A methionine on a target helix lies at the centre of this site, with isoleucines beside it, an arginine and a lysine farther along, and a proline-bearing loop nearby. The target is a response regulatory domain-containing protein from Flavobacterium, and the binder is a nanobody, numbered sequentially along its chain. All structures and outcomes here are computed, and none has been confirmed by experiment.

Target sequence: MPVRHVFIVDDDPIAVMIMKRLIAKSDFHPSPMPFENGLTVLNHLKGIYTPADQYVIFLDINMPVMNGWEFLDAITDFADTGNTIVFLVTSSTDEADRVRSEQYSLVARYLSKPVSVAALEELKGSVQ

Starting nanobody: EVQLVESGGGLVQAGGSLRLSCVASGIDISDRIMAWYRQPPGNERDWVATIGPDETLYADSVKGRFTVSRDNAKNTLYLQMNSLEPEDTATYYCWDFEEQIWGQGTLVTVSS

That methionine is M17. Each variant is compared with the baseline, the best design so far, which at first is the starting nanobody.

The first edit is I33F in the binder's CDR1, where the isoleucine rests against target M17, I18 and R21. The variant's predicted affinity drops sharply. No reliable binding arrangement emerges, perhaps because the ring needs more room than this spot offers.

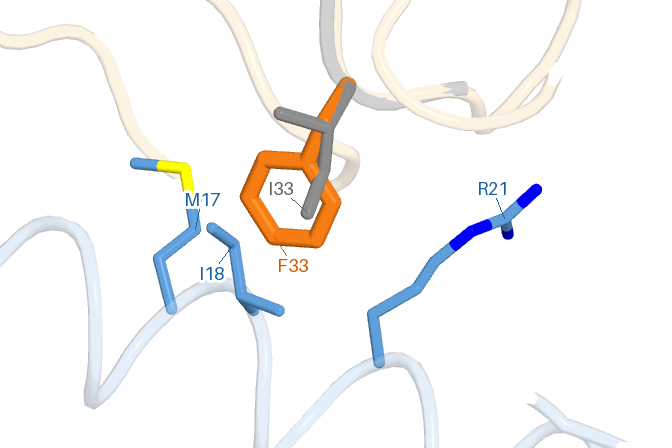
I33F laid onto the baseline pose beside target M17, I18 and R21, with the old side chain gray, the new one orange and target residues blue. These views use one predicted model apiece and draw its polar contacts as dashes; only those that persist from model to model count as bonds in the text.

L57P changes a CDR2 leucine that lies across target P13, I14 and M17. The binder is predicted to hold the target less well than the baseline does. Its placement becomes uncertain. Proline shortens the nonpolar side chain and constrains the backbone, and either could be responsible.

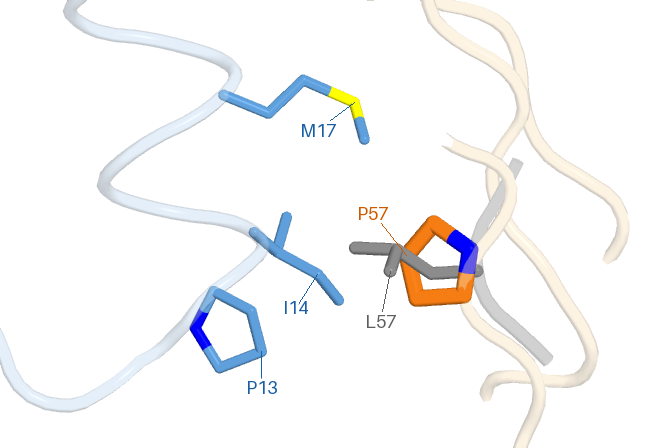
L57P with target P13, I14 and M17.

R32A removes a CDR1 arginine that only grazes target R21. Taken on its own, the edit appears neutral for predicted binding. Alanine keeps the same faint contact, suggesting that the long side chain contributes little.

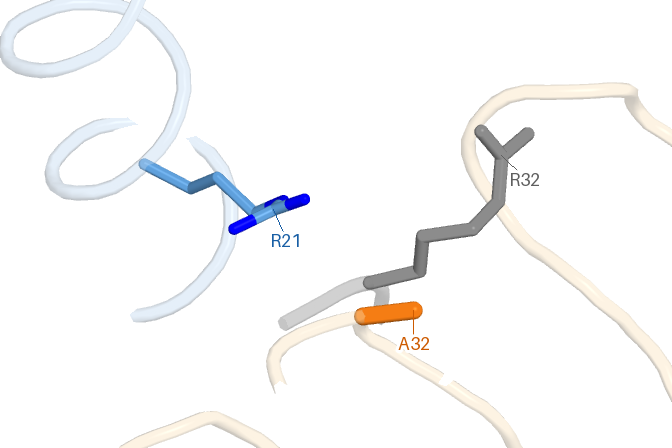
R32A with target R21.

I33V trims the isoleucine that meets target M17, I18 and R21. Predicted affinity is essentially unaltered. Valine covers the same residues, while binder T50 settles against target I14 and binder R32 comes near the like charges of R21 and K25. Valine shares isoleucine's branch at the beta carbon, which may preserve the fit.

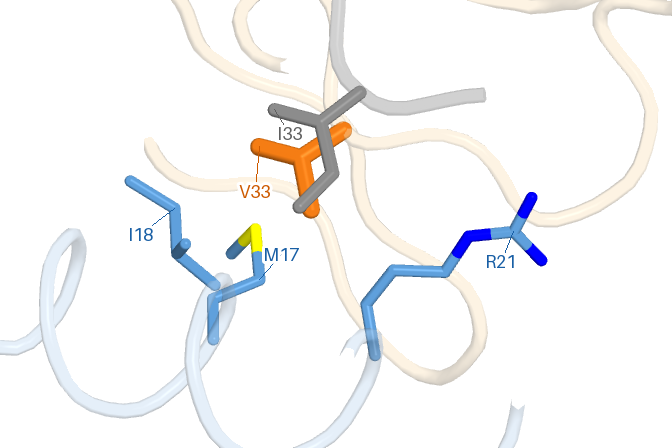
I33V with target M17, I18 and R21.

T50I replaces a CDR2 threonine in contact with target M17. After this edit, the computed affinity is lower. Isoleucine reaches both I14 and M17, so the contacts do not explain the loss.

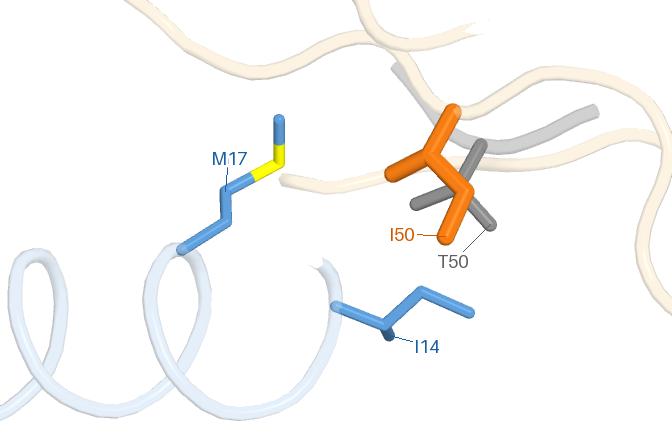
T50I with target I14 and M17.

G52Y puts a ring on a CDR2 glycine that just brushes target M17. The variant's expected affinity decreases greatly. The binder finds no convincing pose, plausibly because there is no space for tyrosine or because the loop needs glycine's flexibility.

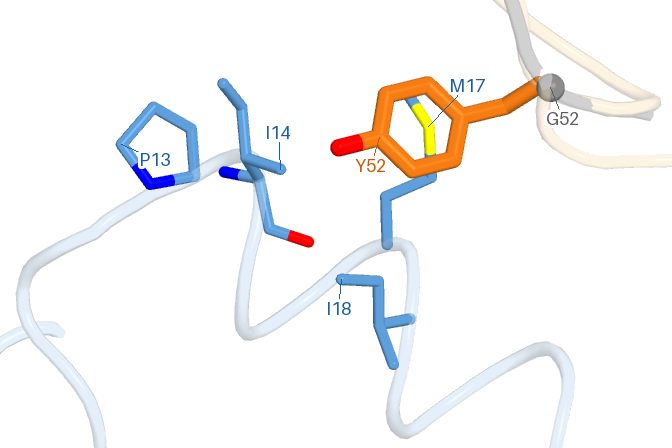
G52Y laid onto the baseline pose beside target P13, I14, M17 and I18.

D31W alters a CDR1 aspartate that has a backbone hydrogen bond to target R21. This binder is predicted to stick about as well as the baseline. Tryptophan loses the bond and makes only glancing contact with R21, so the bond seems dispensable.

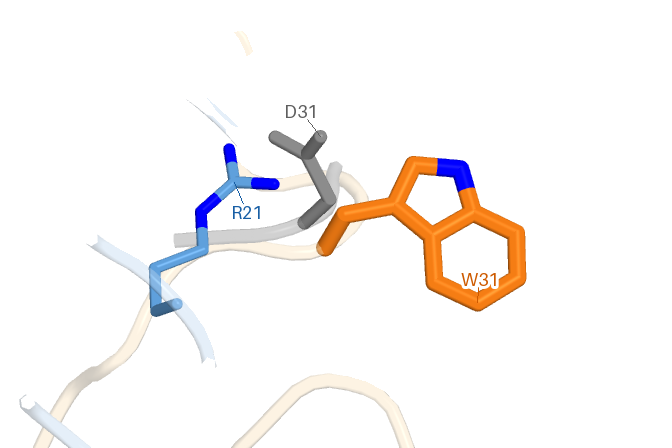
D31W with target R21.

D31R reverses the charge of the same aspartate next to target R21. It appears to make little difference to modelled binding. The backbone bond survives, although arginine now sits near R21's like charge. Position 31 seems tolerant of both size and charge.

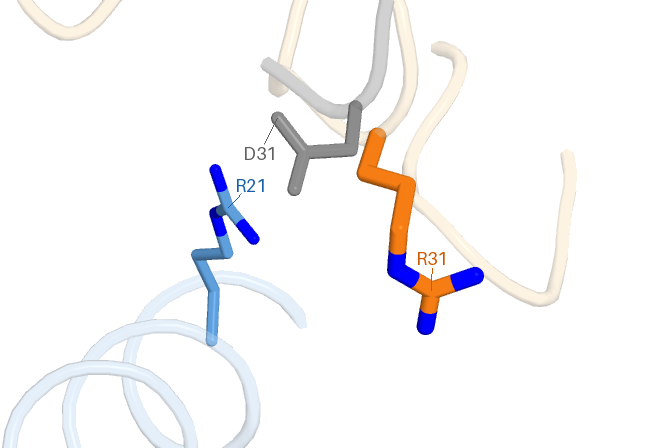
D31R with target R21.

F97A strips the ring from a CDR3 phenylalanine that contacts target I18 and P114. Predicted affinity is compromised. Alanine retains I18 but loses P114, and binder R32 approaches the positive K25. The ring probably matters because it spans the gap from helix to loop.

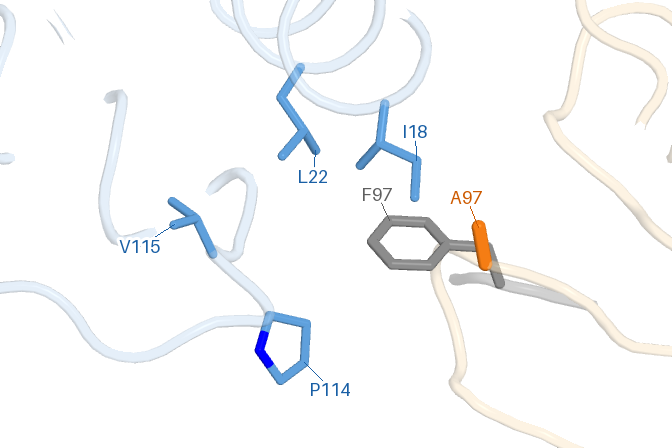
F97A with target I18, L22, P114 and V115.

E55L exchanges a CDR2 glutamate that leans on target M17. With leucine there, the computed affinity is lower. No dependable pose is found. A nonpolar residue might seem a natural partner for methionine, but glutamate may serve better by offering its carbon stem while its charged tip stays in water.

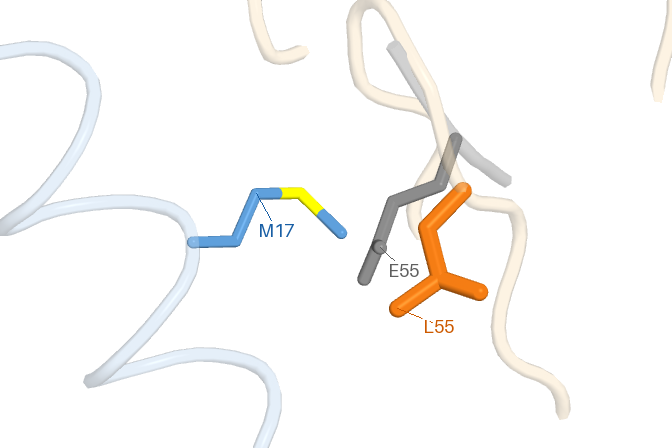
E55L with target M17.

I33L changes only the branching of the side chain facing target M17, I18 and R21. The variant's predicted affinity falls steeply, and its position on the target is unresolved. Leucine is the same size as isoleucine, so shape is the likely issue.

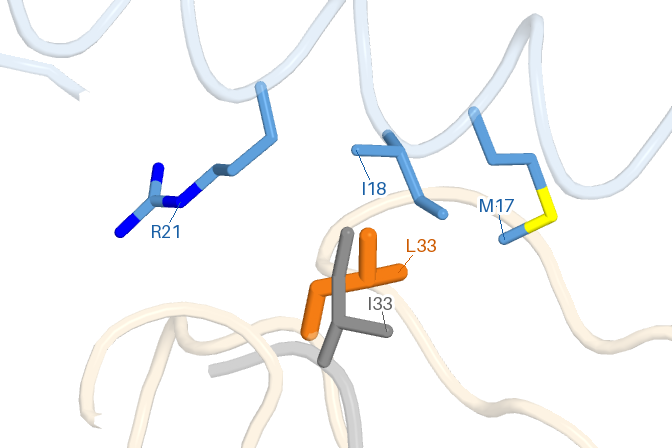
I33L with target M17, I18 and R21.

I33Y places a phenol where isoleucine meets those same target residues. The binder is expected to attach far more weakly than the baseline. It too lacks a credible pose. Of the residues tried here, only the beta-branched isoleucine and valine seem to fit.

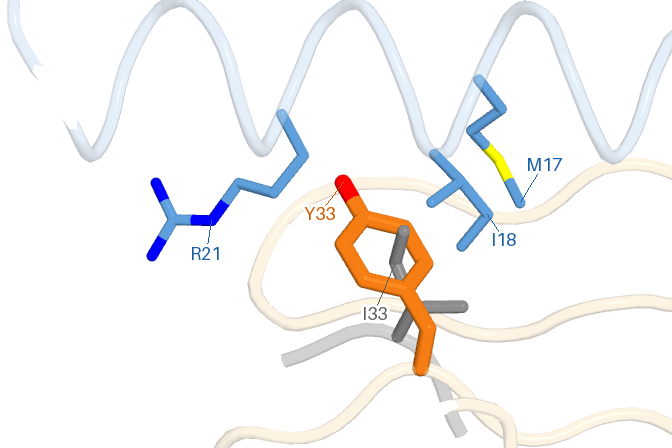
I33Y with target M17, I18 and R21.

F97K substitutes lysine for the ring lying against target I18 and P114. This edit strongly disfavors predicted binding. No trustworthy complex results, probably because a flexible, positive side chain suits neither the nonpolar patch nor the nearby R21.

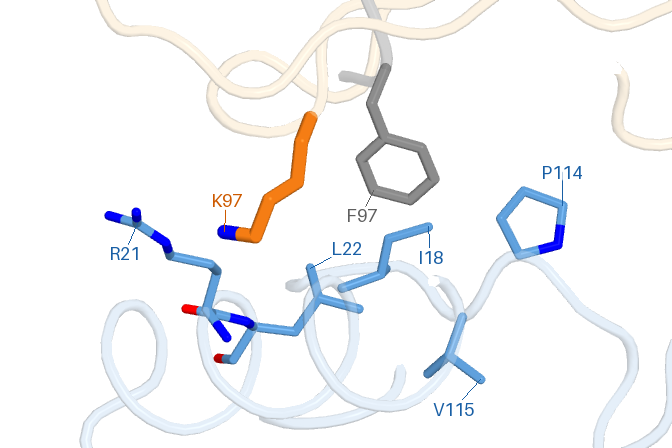
F97K with target I18, R21, L22, P114 and V115.

E55V shortens the binder's glutamate beside target M17. Modelled affinity is severely compromised, and the pose is again uncertain. Both nonpolar replacements fare poorly, which suggests a need for glutamate's charge or its unbranched reach.

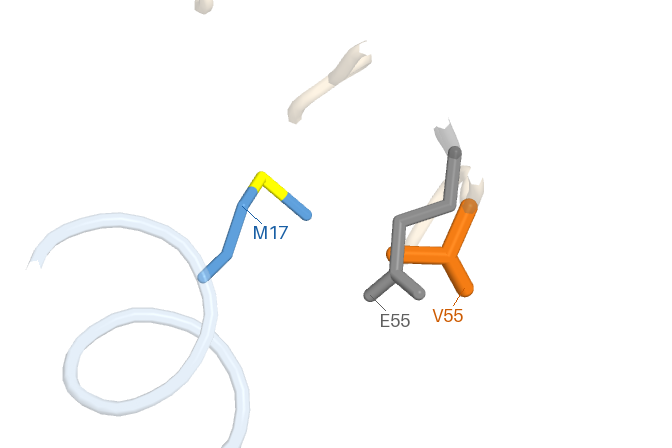
E55V with target M17.

F97Y adds a hydroxyl to the ring that contacts target I18 and P114. After this edit, the predicted affinity is higher. Tyrosine keeps those contacts and hydrogen-bonds to the backbone of target V115, while binder R32 sits near K25. The likely benefit is a polar anchor gained without giving up the ring's packing. F97Y is carried forward as the new baseline.

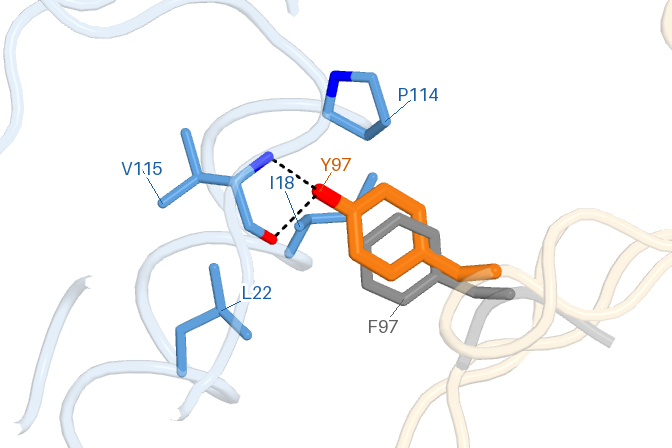
F97Y with target I18, L22, P114 and V115.

Q100F, made on that baseline, replaces a CDR3 glutamine resting on target P114. The variant's computed affinity decreases. Phenylalanine also contacts P114, but binder Y97 loses that proline and picks up I14. Binder P53 leaves R21, and R32 leaves K25. The new ring may be displacing Y97 from a better position.

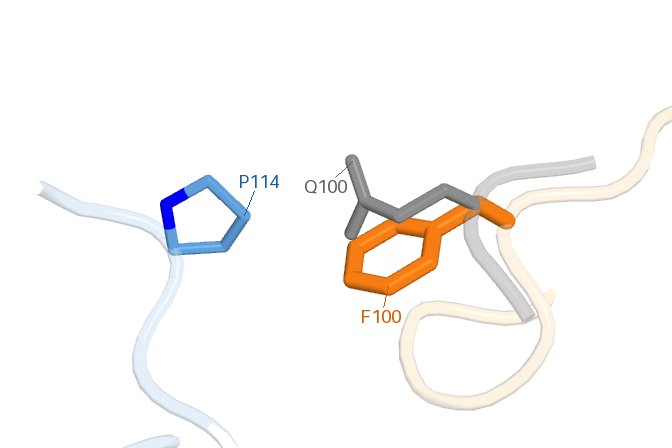
Q100F with target P114.

T50I is now tested alongside Y97, where the threonine only skims target I14 and M17. The binder is predicted to stick less well than the baseline. Isoleucine presses more fully on both residues, so closer contact again brings no benefit, possibly because the extra bulk disturbs the surrounding fit.

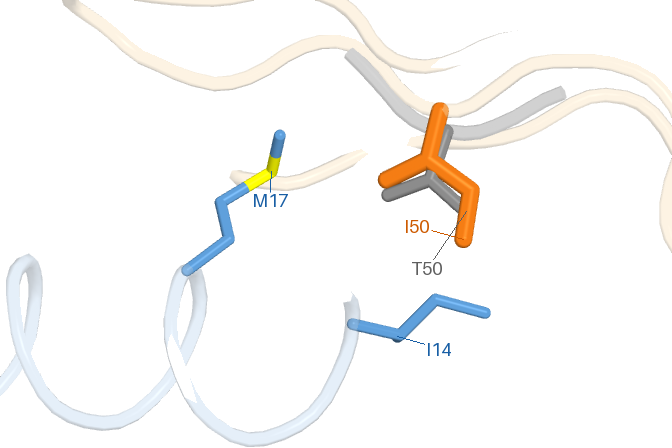
T50I in the Y97 background, with target I14 and M17.

S30E changes a CDR1 serine that has no consistent contact with the target. The edit appears to favor binding in the prediction. Glutamate only grazes target R21, and binder P53 loses its contact with that arginine. Attraction to the positive R21 and K25 is possible, but the contacts do not establish it, and position 31 is indifferent to charge. S30E joins F97Y in the baseline.

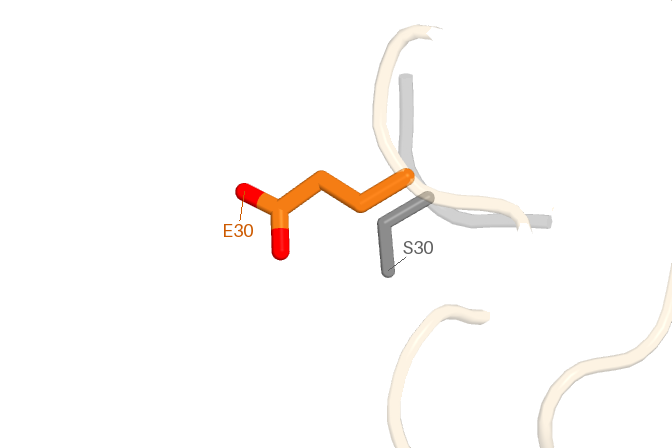
S30E, with no target residue close enough to be drawn.

T50D puts a charge on the threonine position at the fringe of target I14 and M17. Predicted affinity is greatly compromised, and no secure pose remains. Aspartate is probably costly to shield from water beside these nonpolar residues. Since isoleucine also loses ground, a small, uncharged side chain seems to suit this spot.

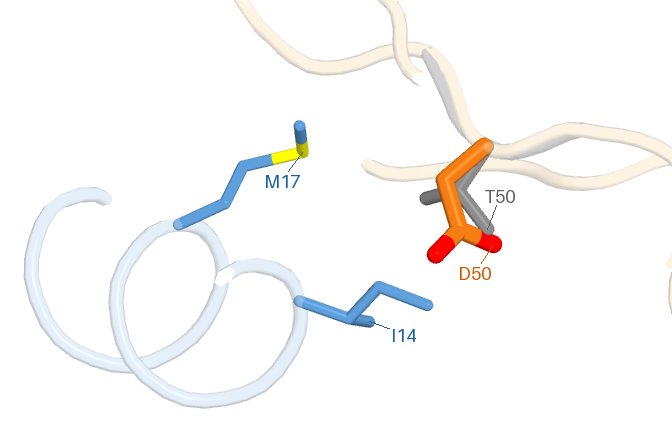
T50D laid onto the baseline pose beside target I14 and M17.

The best design overall is S30E/F97Y. It is predicted to bind far better than the starting nanobody, with moderate confidence in the modelled interface.

Final nanobody: EVQLVESGGGLVQAGGSLRLSCVASGIDIEDRIMAWYRQPPGNERDWVATIGPDETLYADSVKGRFTVSRDNAKNTLYLQMNSLEPEDTATYYCWDYEEQIWGQGTLVTVSS

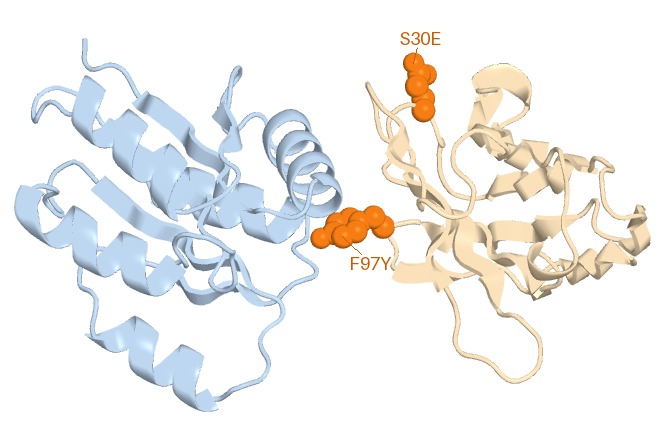
The final complex, with the target pale blue, the binder pale orange and the side chains changed from the start shown as orange spheres.

The predictions favor a binder that covers the target's nonpolar helix face with closely fitted side chains. Binder position 33, against M17, I18 and R21, calls for isoleucine or valine. Leucine at 57 covers P13, I14 and M17, with threonine at 50, glycine at 52 and glutamate at 55 preferred around the methionine. Framework W47 on target I14 and the salt bridge from binder E98 to target K25 also belong to the final interface, though neither binder residue is tested by an edit.

Between helix and loop, the predictions favor tyrosine at 97, which in the final design contacts target I18, L22, P114 and V115 and hydrogen-bonds to the V115 backbone. Glutamine at 100 completes the contact with P114. At the rim, glutamate is preferred to serine at 30, while 31 and 32 accept the changes tried. The choices to avoid are leucine or rings at 33, isoleucine or aspartate at 50, tyrosine at 52, leucine or valine at 55, proline at 57, alanine or lysine at 97, and phenylalanine at 100.